Q: What is the target?

A: It is thioredoxin from Alteribacillus, possibly just one domain of the protein. The binder is a nanobody, with residues numbered sequentially along each chain. All structures and binding outcomes here are computational estimates, and none has been measured.

Q: The target sequence is: MENETSILLFSKEENLYEEKPYYQALLHLNKQCGNEEMNIKIVSANNNDLVKYLGIKTFPSLYVMEGKNMQSVYEGEADSFNIETFLKKNIRCEKGKEMND

The starting nanobody is: EVQLVESGGGLVQAGGSLRLSCAASGFTFSIIEMTWYRQAPGKEREWVAAIILGTDIKYADSVKGRFTISRDNSKNTVYLQMNSLKPEDTAVYYCNVFVDDDNDLAYDYWGQGTQVTVSS

Backbone model:
Amino acid sequence: MENETSILLFSKEENLYEEKPYYQALLHLNKQCGNEEMNIKIVSANNNDLVKYLGIKTFPSLYVMEGKNMQSVYEGEADSFNIETFLKKNIRCEKGKEMND
Amino acid sequence: EVQLVESGGGLVQAGGSLRLSCAASGFTFSIIEMTWYRQAPGKEREWVAAIILGTDIKYADSVKGRFTISRDNSKNTVYLQMNSLKPEDTAVYYCNVFVDDDNDLAYDYWGQGTQVTVSS
């Protein structure tokens, strides 16, 4: 419980339409992992303490957190397949309690 | 067969209110994002308000505190409550629904638009 995975998408609101592949990839992750265990948040780039704390300079960027610790980051192309590939490598779904479809 | 029908536009005095509706029909897809856009003559289309992944609500700075996006899941309808309207809110308002089908293919659907005109 204490080490639950959190996924933070740091969004630049001017580019909302261009961020759609990220939203699709996150929806697919929820379907695969039994979304009740995933804490997905979309964080605005504007005036955000986390952006300053983490030193984020590329938007959008996708951060995988385990509890309070940053584990990995994706800053690549806005492509649903590449984003899903990143998520699959860096997110561990609980097998005994998760939807496997 | 997928249809998005916007309604609720019209002519209103500055300071007034309008409520836009976007009724979606003809699909059973998972909804990724529901967004209102607007386009004034001679300007680029811009997003106004969005519901992302069912729970994250975003507003453009120009409408924060005046517009409210909401959704009625039982009717597959998204609403935009527009209060304290200003002449610069004059535009054609479009509903955009981004969906994921049973084969994990994503589709953008757009409504035909509804005119909002705010007189000074």

Where do they meet?

A: Mostly on a helical face of the target that includes Y17, K20, Y23, Q24, L26, L27, H28 and K31. Strand residues around I42 and a loop carrying E13 complete the site.

Q: The first candidate has Y59→D and D100→G. Binder Y59, in CDR2, has no lasting target contact. D100, in CDR3, hydrogen-bonds to target Q24 and H28, rests against L27 and H28, and forms a salt bridge with K31. Can this variant out-bind the starting design?

A: No, it is predicted to fall short, and no reliable binding pose emerges. Glycine cannot replace any of those side-chain interactions, which is a likely cause, although Y59→D may contribute.

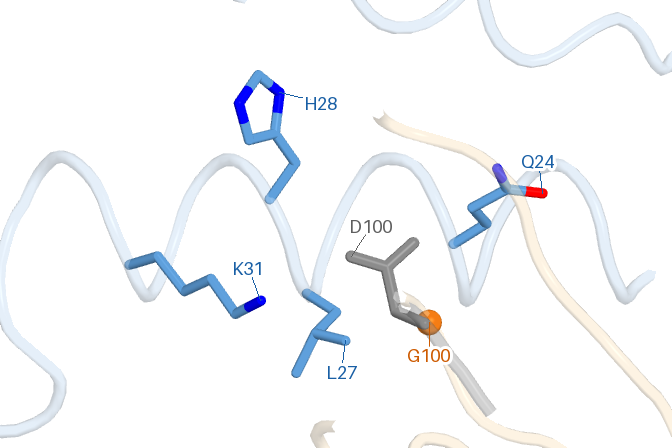
Binder D100→G beside target Q24, L27, H28 and K31, with the old side chain gray, the new one orange and target residues blue. The close-ups each come from a single predicted structure, whose polar contacts are dashed; the text goes by what most predictions agree on, which may be fewer bonds.

Q: Next are F98→V and D104→L in CDR3. F98 lies against target K20, while D104 touches H28 and hydrogen-bonds to Q24 through its backbone. Is binding tighter or looser?

A: Much looser, by prediction, with no dependable pose. Valine may be too short to cover the lysine's hydrocarbon stem, and leucine removes a negative charge near H28 and K31.

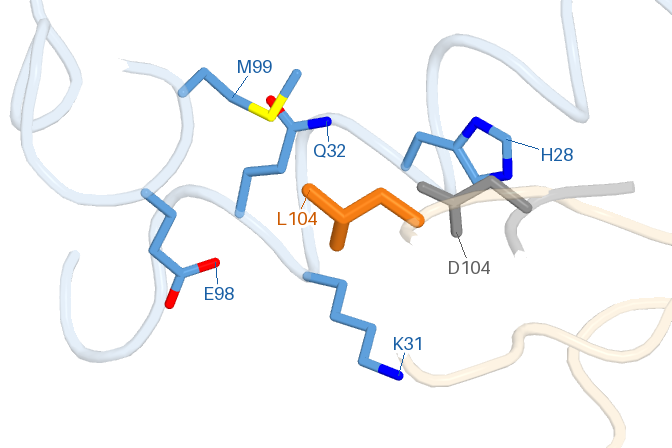
Binder D104→L, with target residues including H28, K31 and Q32.

Q: S30, in CDR1, only grazes target L27 and K31. D108, in CDR3, contacts Y17 and K20, with a hydrogen bond to the first and a salt bridge to the second. With S30→W and D108→W, should we expect improvement?

A: No, expect a steep decline. The placement becomes uncertain, perhaps because two bulky rings are hard to fit where small polar groups sat.

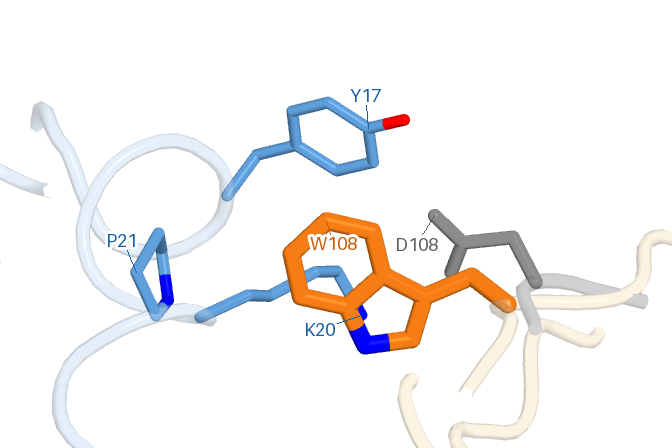
Binder D108→W, laid onto the earlier design's pose, with target Y17, K20 and P21.

Q: Suppose S30→W comes with D101→G instead. D101, in CDR3, just brushes target K31. Can that beat the starting design?

A: No, it is predicted to fall far short, without a settled pose. Such light contacts explain little. Tryptophan may crowd the helix, or glycine may loosen CDR3.

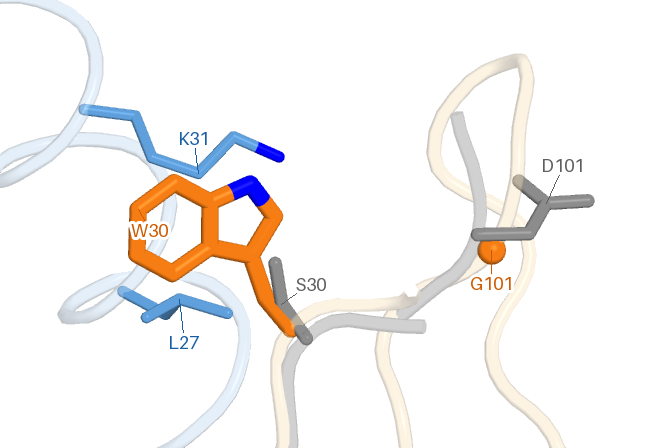
Binder S30→W and D101→G near target L27 and K31.

Q: What about K58→Y with D104→T? K58, in CDR2, lies against target I42 and hydrogen-bonds to its backbone, and D104 meets Q24 and H28. Tighter or looser?

A: Far looser in the model, which finds no convincing arrangement. Tyrosine lacks lysine's flexible, charged tip. Threonine could keep the backbone bond at 104, but its branching may alter the loop.

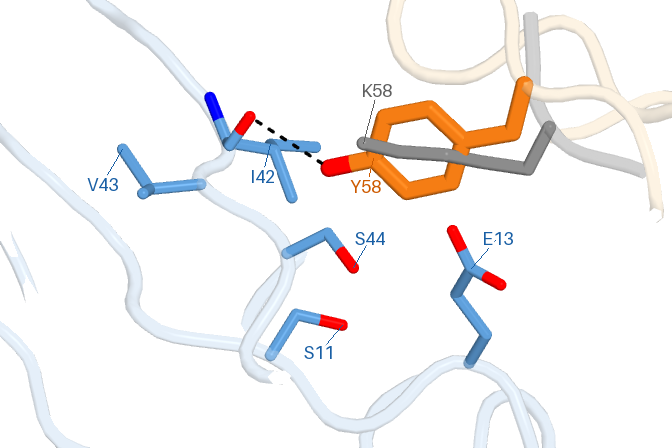
Binder K58→Y with target S11, E13, I42, V43 and S44.

Q: If we introduce K58→G and D108→E, changing the residues that meet target I42 and the Y17 and K20 pair, should binding improve?

A: No, expect a large drop, with the pose unresolved. Glycine removes the side chain that reaches the strand. Glutamate keeps the charge at 108, though its extra length might misplace it.

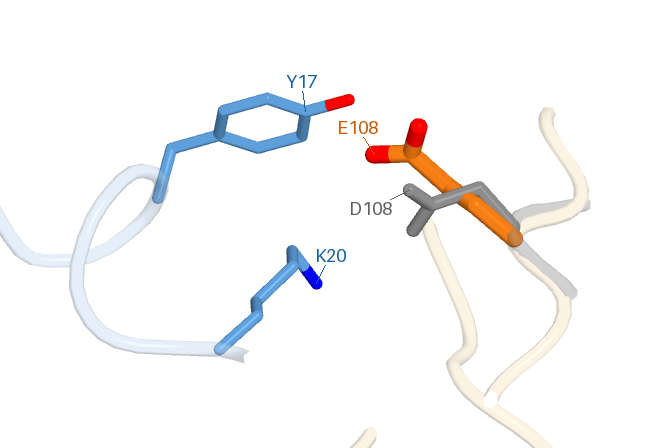
Binder D108→E, overlaid on the earlier pose, beside target Y17 and K20.

Q: The next candidate has I52→L and D100→R. I52, in CDR2, sits against target Y23 and I42, and D100 bonds to Q24, H28 and K31. Can it outdo the starting design?

A: No, predicted binding is far weaker, and no pose is trustworthy. Arginine puts a positive charge where aspartate paired with K31. As with glycine, losing that pairing is a plausible cause, but leucine's different shape at 52 could also matter.

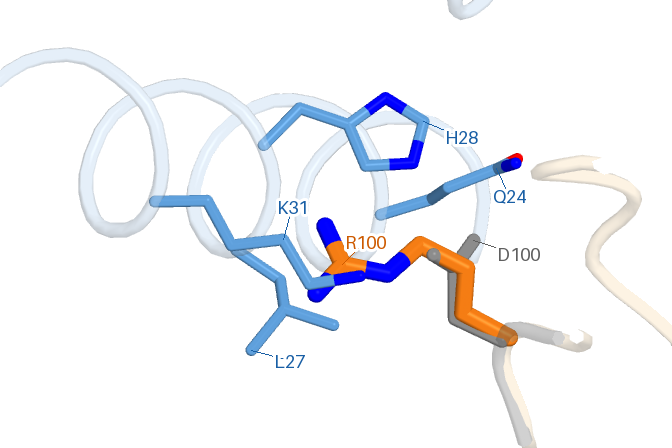
Binder D100→R, placed on the earlier pose, with target Q24, L27, H28 and K31.

Q: Take S30→T and L53→I. S30 skims target L27 and K31, and L53, in CDR2, nestles against L26 and L27. Does the grip tighten or loosen?

A: It is predicted to loosen greatly, leaving no clear pose. Both substitutions are chemically mild. Isoleucine branches closer to the backbone than leucine, so it may fit those two target leucines poorly.

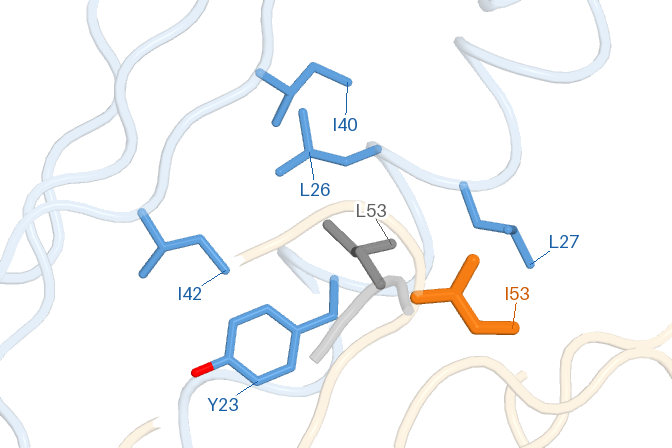
Binder L53→I, superimposed on the earlier pose, with target Y23, L26, L27, I40 and I42.

Q: Should we expect a gain from L53→Y, at that same leucine patch, together with D104→S, next to target Q24 and H28?

A: No, expect a large loss, with no reliable placement. Tyrosine may be too big for the patch, and serine gives up the charge at 104.

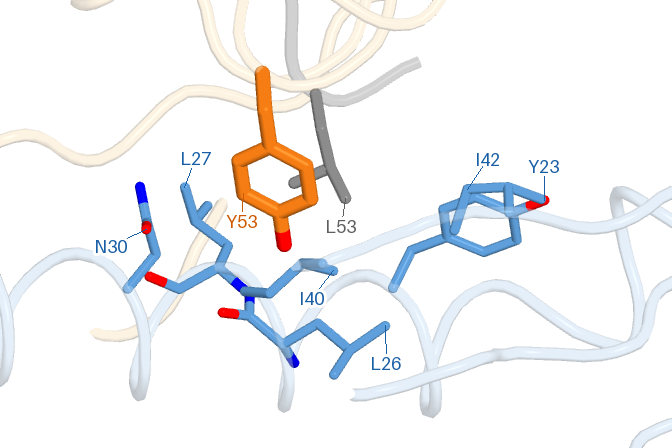
Binder L53→Y among target Y23, L26, L27, N30, I40 and I42.

Q: Now consider I52→G and F98→D. The old side chains touch target Y23 and I42, and K20, respectively. Can this variant bind more strongly?

A: No, it is computed to be far weaker, and its pose is uncertain. Aspartate could in principle pair with K20, but both substitutions strip away nonpolar surface, which probably costs more.

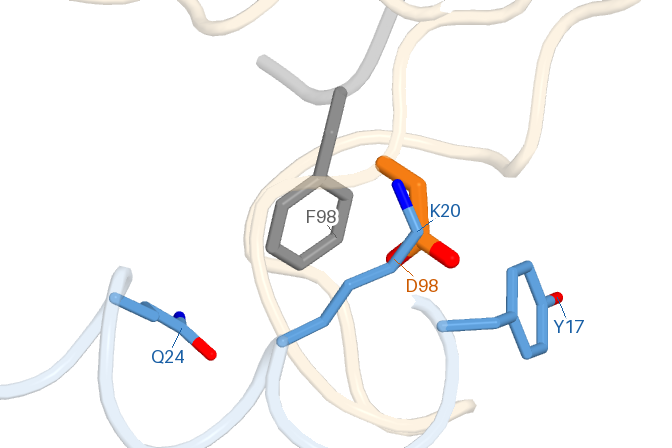
Binder F98→D, set on the earlier pose, near target Y17, K20 and Q24.

Q: What about S30→T with I31→V, both in CDR1? S30 is at the fringe of target L27 and K31, and I31 makes no persistent contact. Tighter or looser?

A: Tighter, by prediction, so this becomes the best design so far and both substitutions carry forward. T30 now packs against L27, V31 still makes no steady contact, and binder F98 gains a contact with Q24. Threonine's extra methyl group plausibly suits the leucine, though V31 may help indirectly. This also points suspicion toward L53→I in the earlier pairing with S30→T.

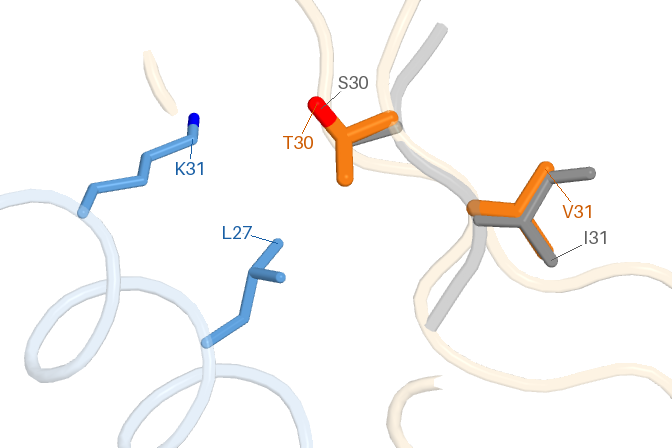
Binder S30→T and I31→V with target L27 and K31.

Q: On that design, F98 touches target K20 and Q24, and D101 still barely reaches K31. Would F98→N with D101→E be an improvement?

A: No, expect a severe decline, with no credible pose. Glutamate preserves the charge at a marginal contact, so losing the aromatic ring at 98 seems the likelier cause.

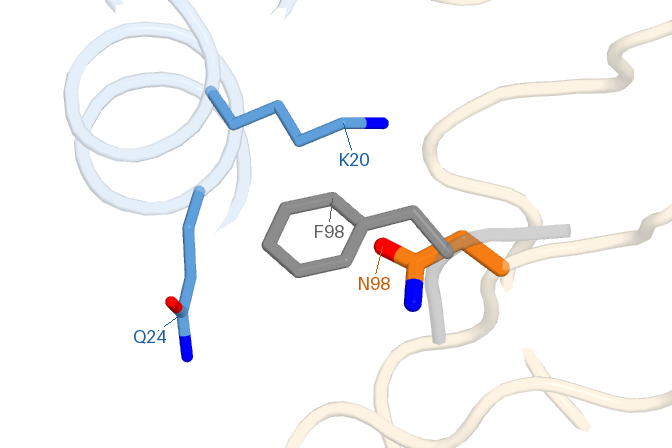
Binder F98→N beside target K20 and Q24.

Q: Next come D104→N and D108→G. D104 now has a salt bridge to target K31 as well as its Q24 and H28 contacts, and D108 engages Y17 and K20. Can this out-bind the best design so far?

A: No, it is predicted to trail far behind, and the pose is in doubt. Asparagine keeps aspartate's size without its charge, and glycine keeps neither. Losing two lysine partners at once may be too costly.

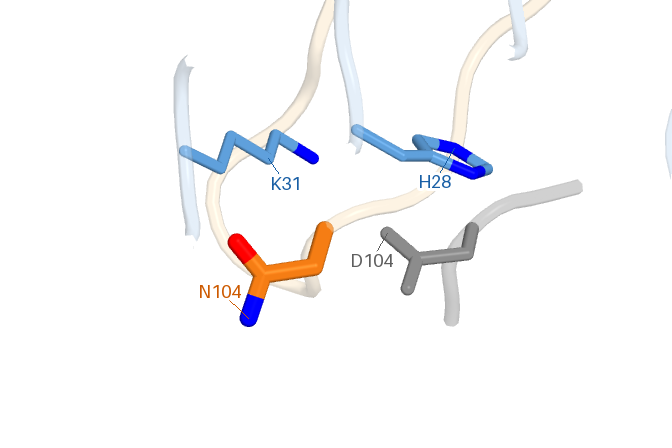
Binder D104→N, laid onto the earlier pose, with target H28 and K31.

Q: L53 covers target L26 and L27. D56, also in CDR2, touches I42 and here hydrogen-bonds to its backbone. Do L53→T and D56→N make binding tighter or looser?

A: Much looser, the prediction says, with no well-defined pose. Asparagine could still hydrogen-bond, whereas threonine is shorter and more polar than leucine. Poor fit at 53 would be consistent with all three replacements there.

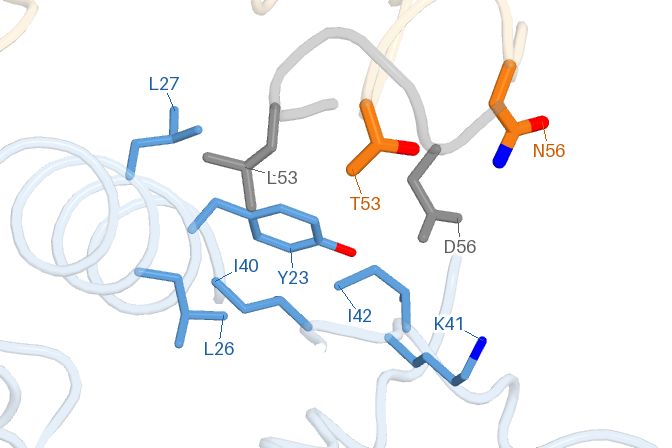
Binder L53→T and D56→N with target Y23, L26, L27, I40, K41 and I42.

Q: In CDR1, I32 contacts target Y23, Q24 and L27, while E33 touches Y23 and forms a salt bridge with K20. If we introduce I32→V and E33→V, should the binder improve?

A: No, expect a decline. Each valine touches only Y23. Binder K58 also loses the salt bridge it had formed with target E13, and D108 loses its hydrogen bond and packing with Y17. Shorter reach and the missing charge probably weaken the center, with effects spreading outward.

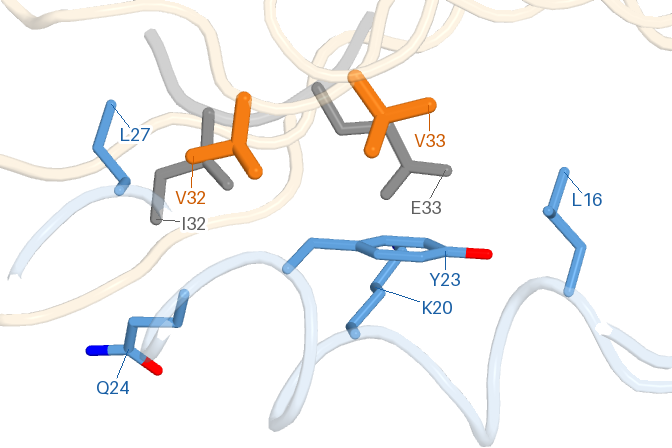
Binder I32→V and E33→V with target L16, K20, Y23, Q24 and L27.

Q: Consider D56→I and L105→N. D56 has its contact and hydrogen bond with target I42, and L105, in CDR3, scarcely touches Q24. Can this surpass the best design so far?

A: Yes, it is predicted to bind far better, and both substitutions are kept. I56 gives up the hydrogen bond but packs against both I40 and I42. N105 remains at the edge of Q24, and binder D108 loses its salt bridge with K20. Replacing a charged group beside two isoleucines with a hydrophobic one is the likely benefit, although N105's share cannot be separated.

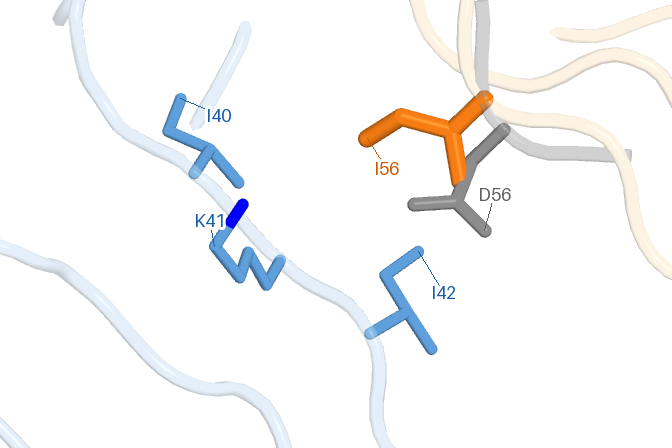
Binder D56→I against target I40, K41 and I42.

Q: What about N96→H and F98→R on this new design? N96, in CDR3, hydrogen-bonds to target K20, and F98 lies against K20 and Q24. Tighter or looser?

A: Far looser by prediction, with no dependable pose, so neither is kept. Arginine may repel K20 while sacrificing the ring's packing, and histidine may not reproduce asparagine's hydrogen bond.

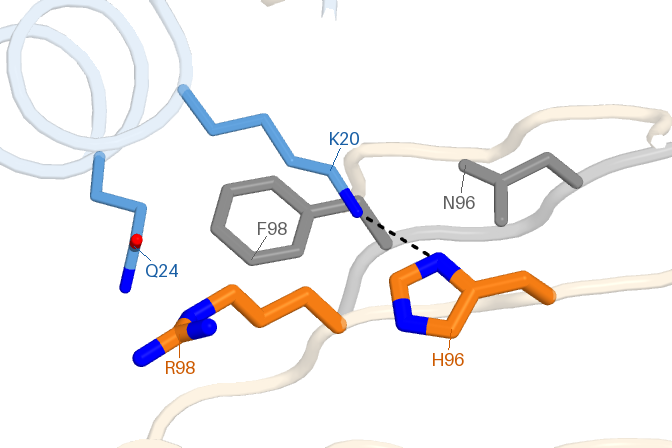
Binder F98→R and N96→H near target K20 and Q24.

Q: Which design is best overall?

A: The one with S30→T, I31→V, D56→I and L105→N. It is predicted to bind far better than the start, with a confidently modelled interface.

Its sequence is: EVQLVESGGGLVQAGGSLRLSCAASGFTFTVIEMTWYRQAPGKEREWVAAIILGTIIKYADSVKGRFTISRDNSKNTVYLQMNSLKPEDTAVYYCNVFVDDDNDNAYDYWGQGTQVTVSS

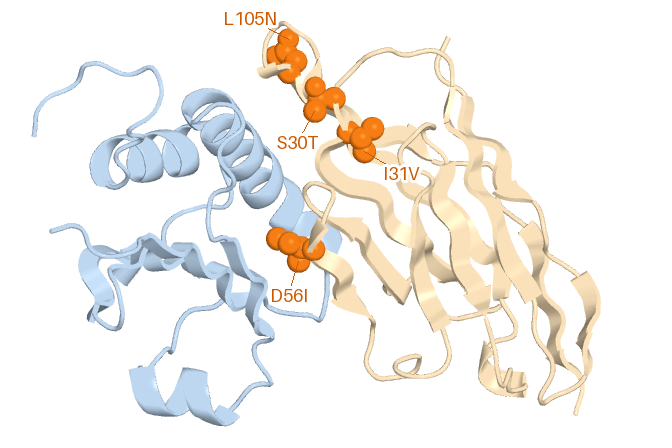
The final complex, with the target pale blue, the binder pale orange and side chains that differ from the start as orange spheres.

Q: What does this target want from a binder?

A: The predictions favor well-fitted hydrophobic side chains over target Y23, L26, L27, I40 and I42. Binder I32, I52, L53 and I56 supply them, with a small threonine at 30 reaching L27. Framework W47 and W110 cover L16 and Y17.

They also favor polar partners around that patch. Binder E33 and N96 meet target K20, with the F98 ring alongside. D100 bonds to Q24, H28 and K31, D104 meets Q24 and H28, D108 bonds to Y17, and K58 pairs with E13.

Since every candidate changes two residues, individual effects remain inferences. Still, the predictions argue against replacing F98 or L53, removing the acids at 33, 100, 104 or 108, putting tryptophan at 30, or adding positive charge opposite the target's lysines. They favor adding nonpolar contact at the edges of the hydrophobic patch while keeping the central contacts intact.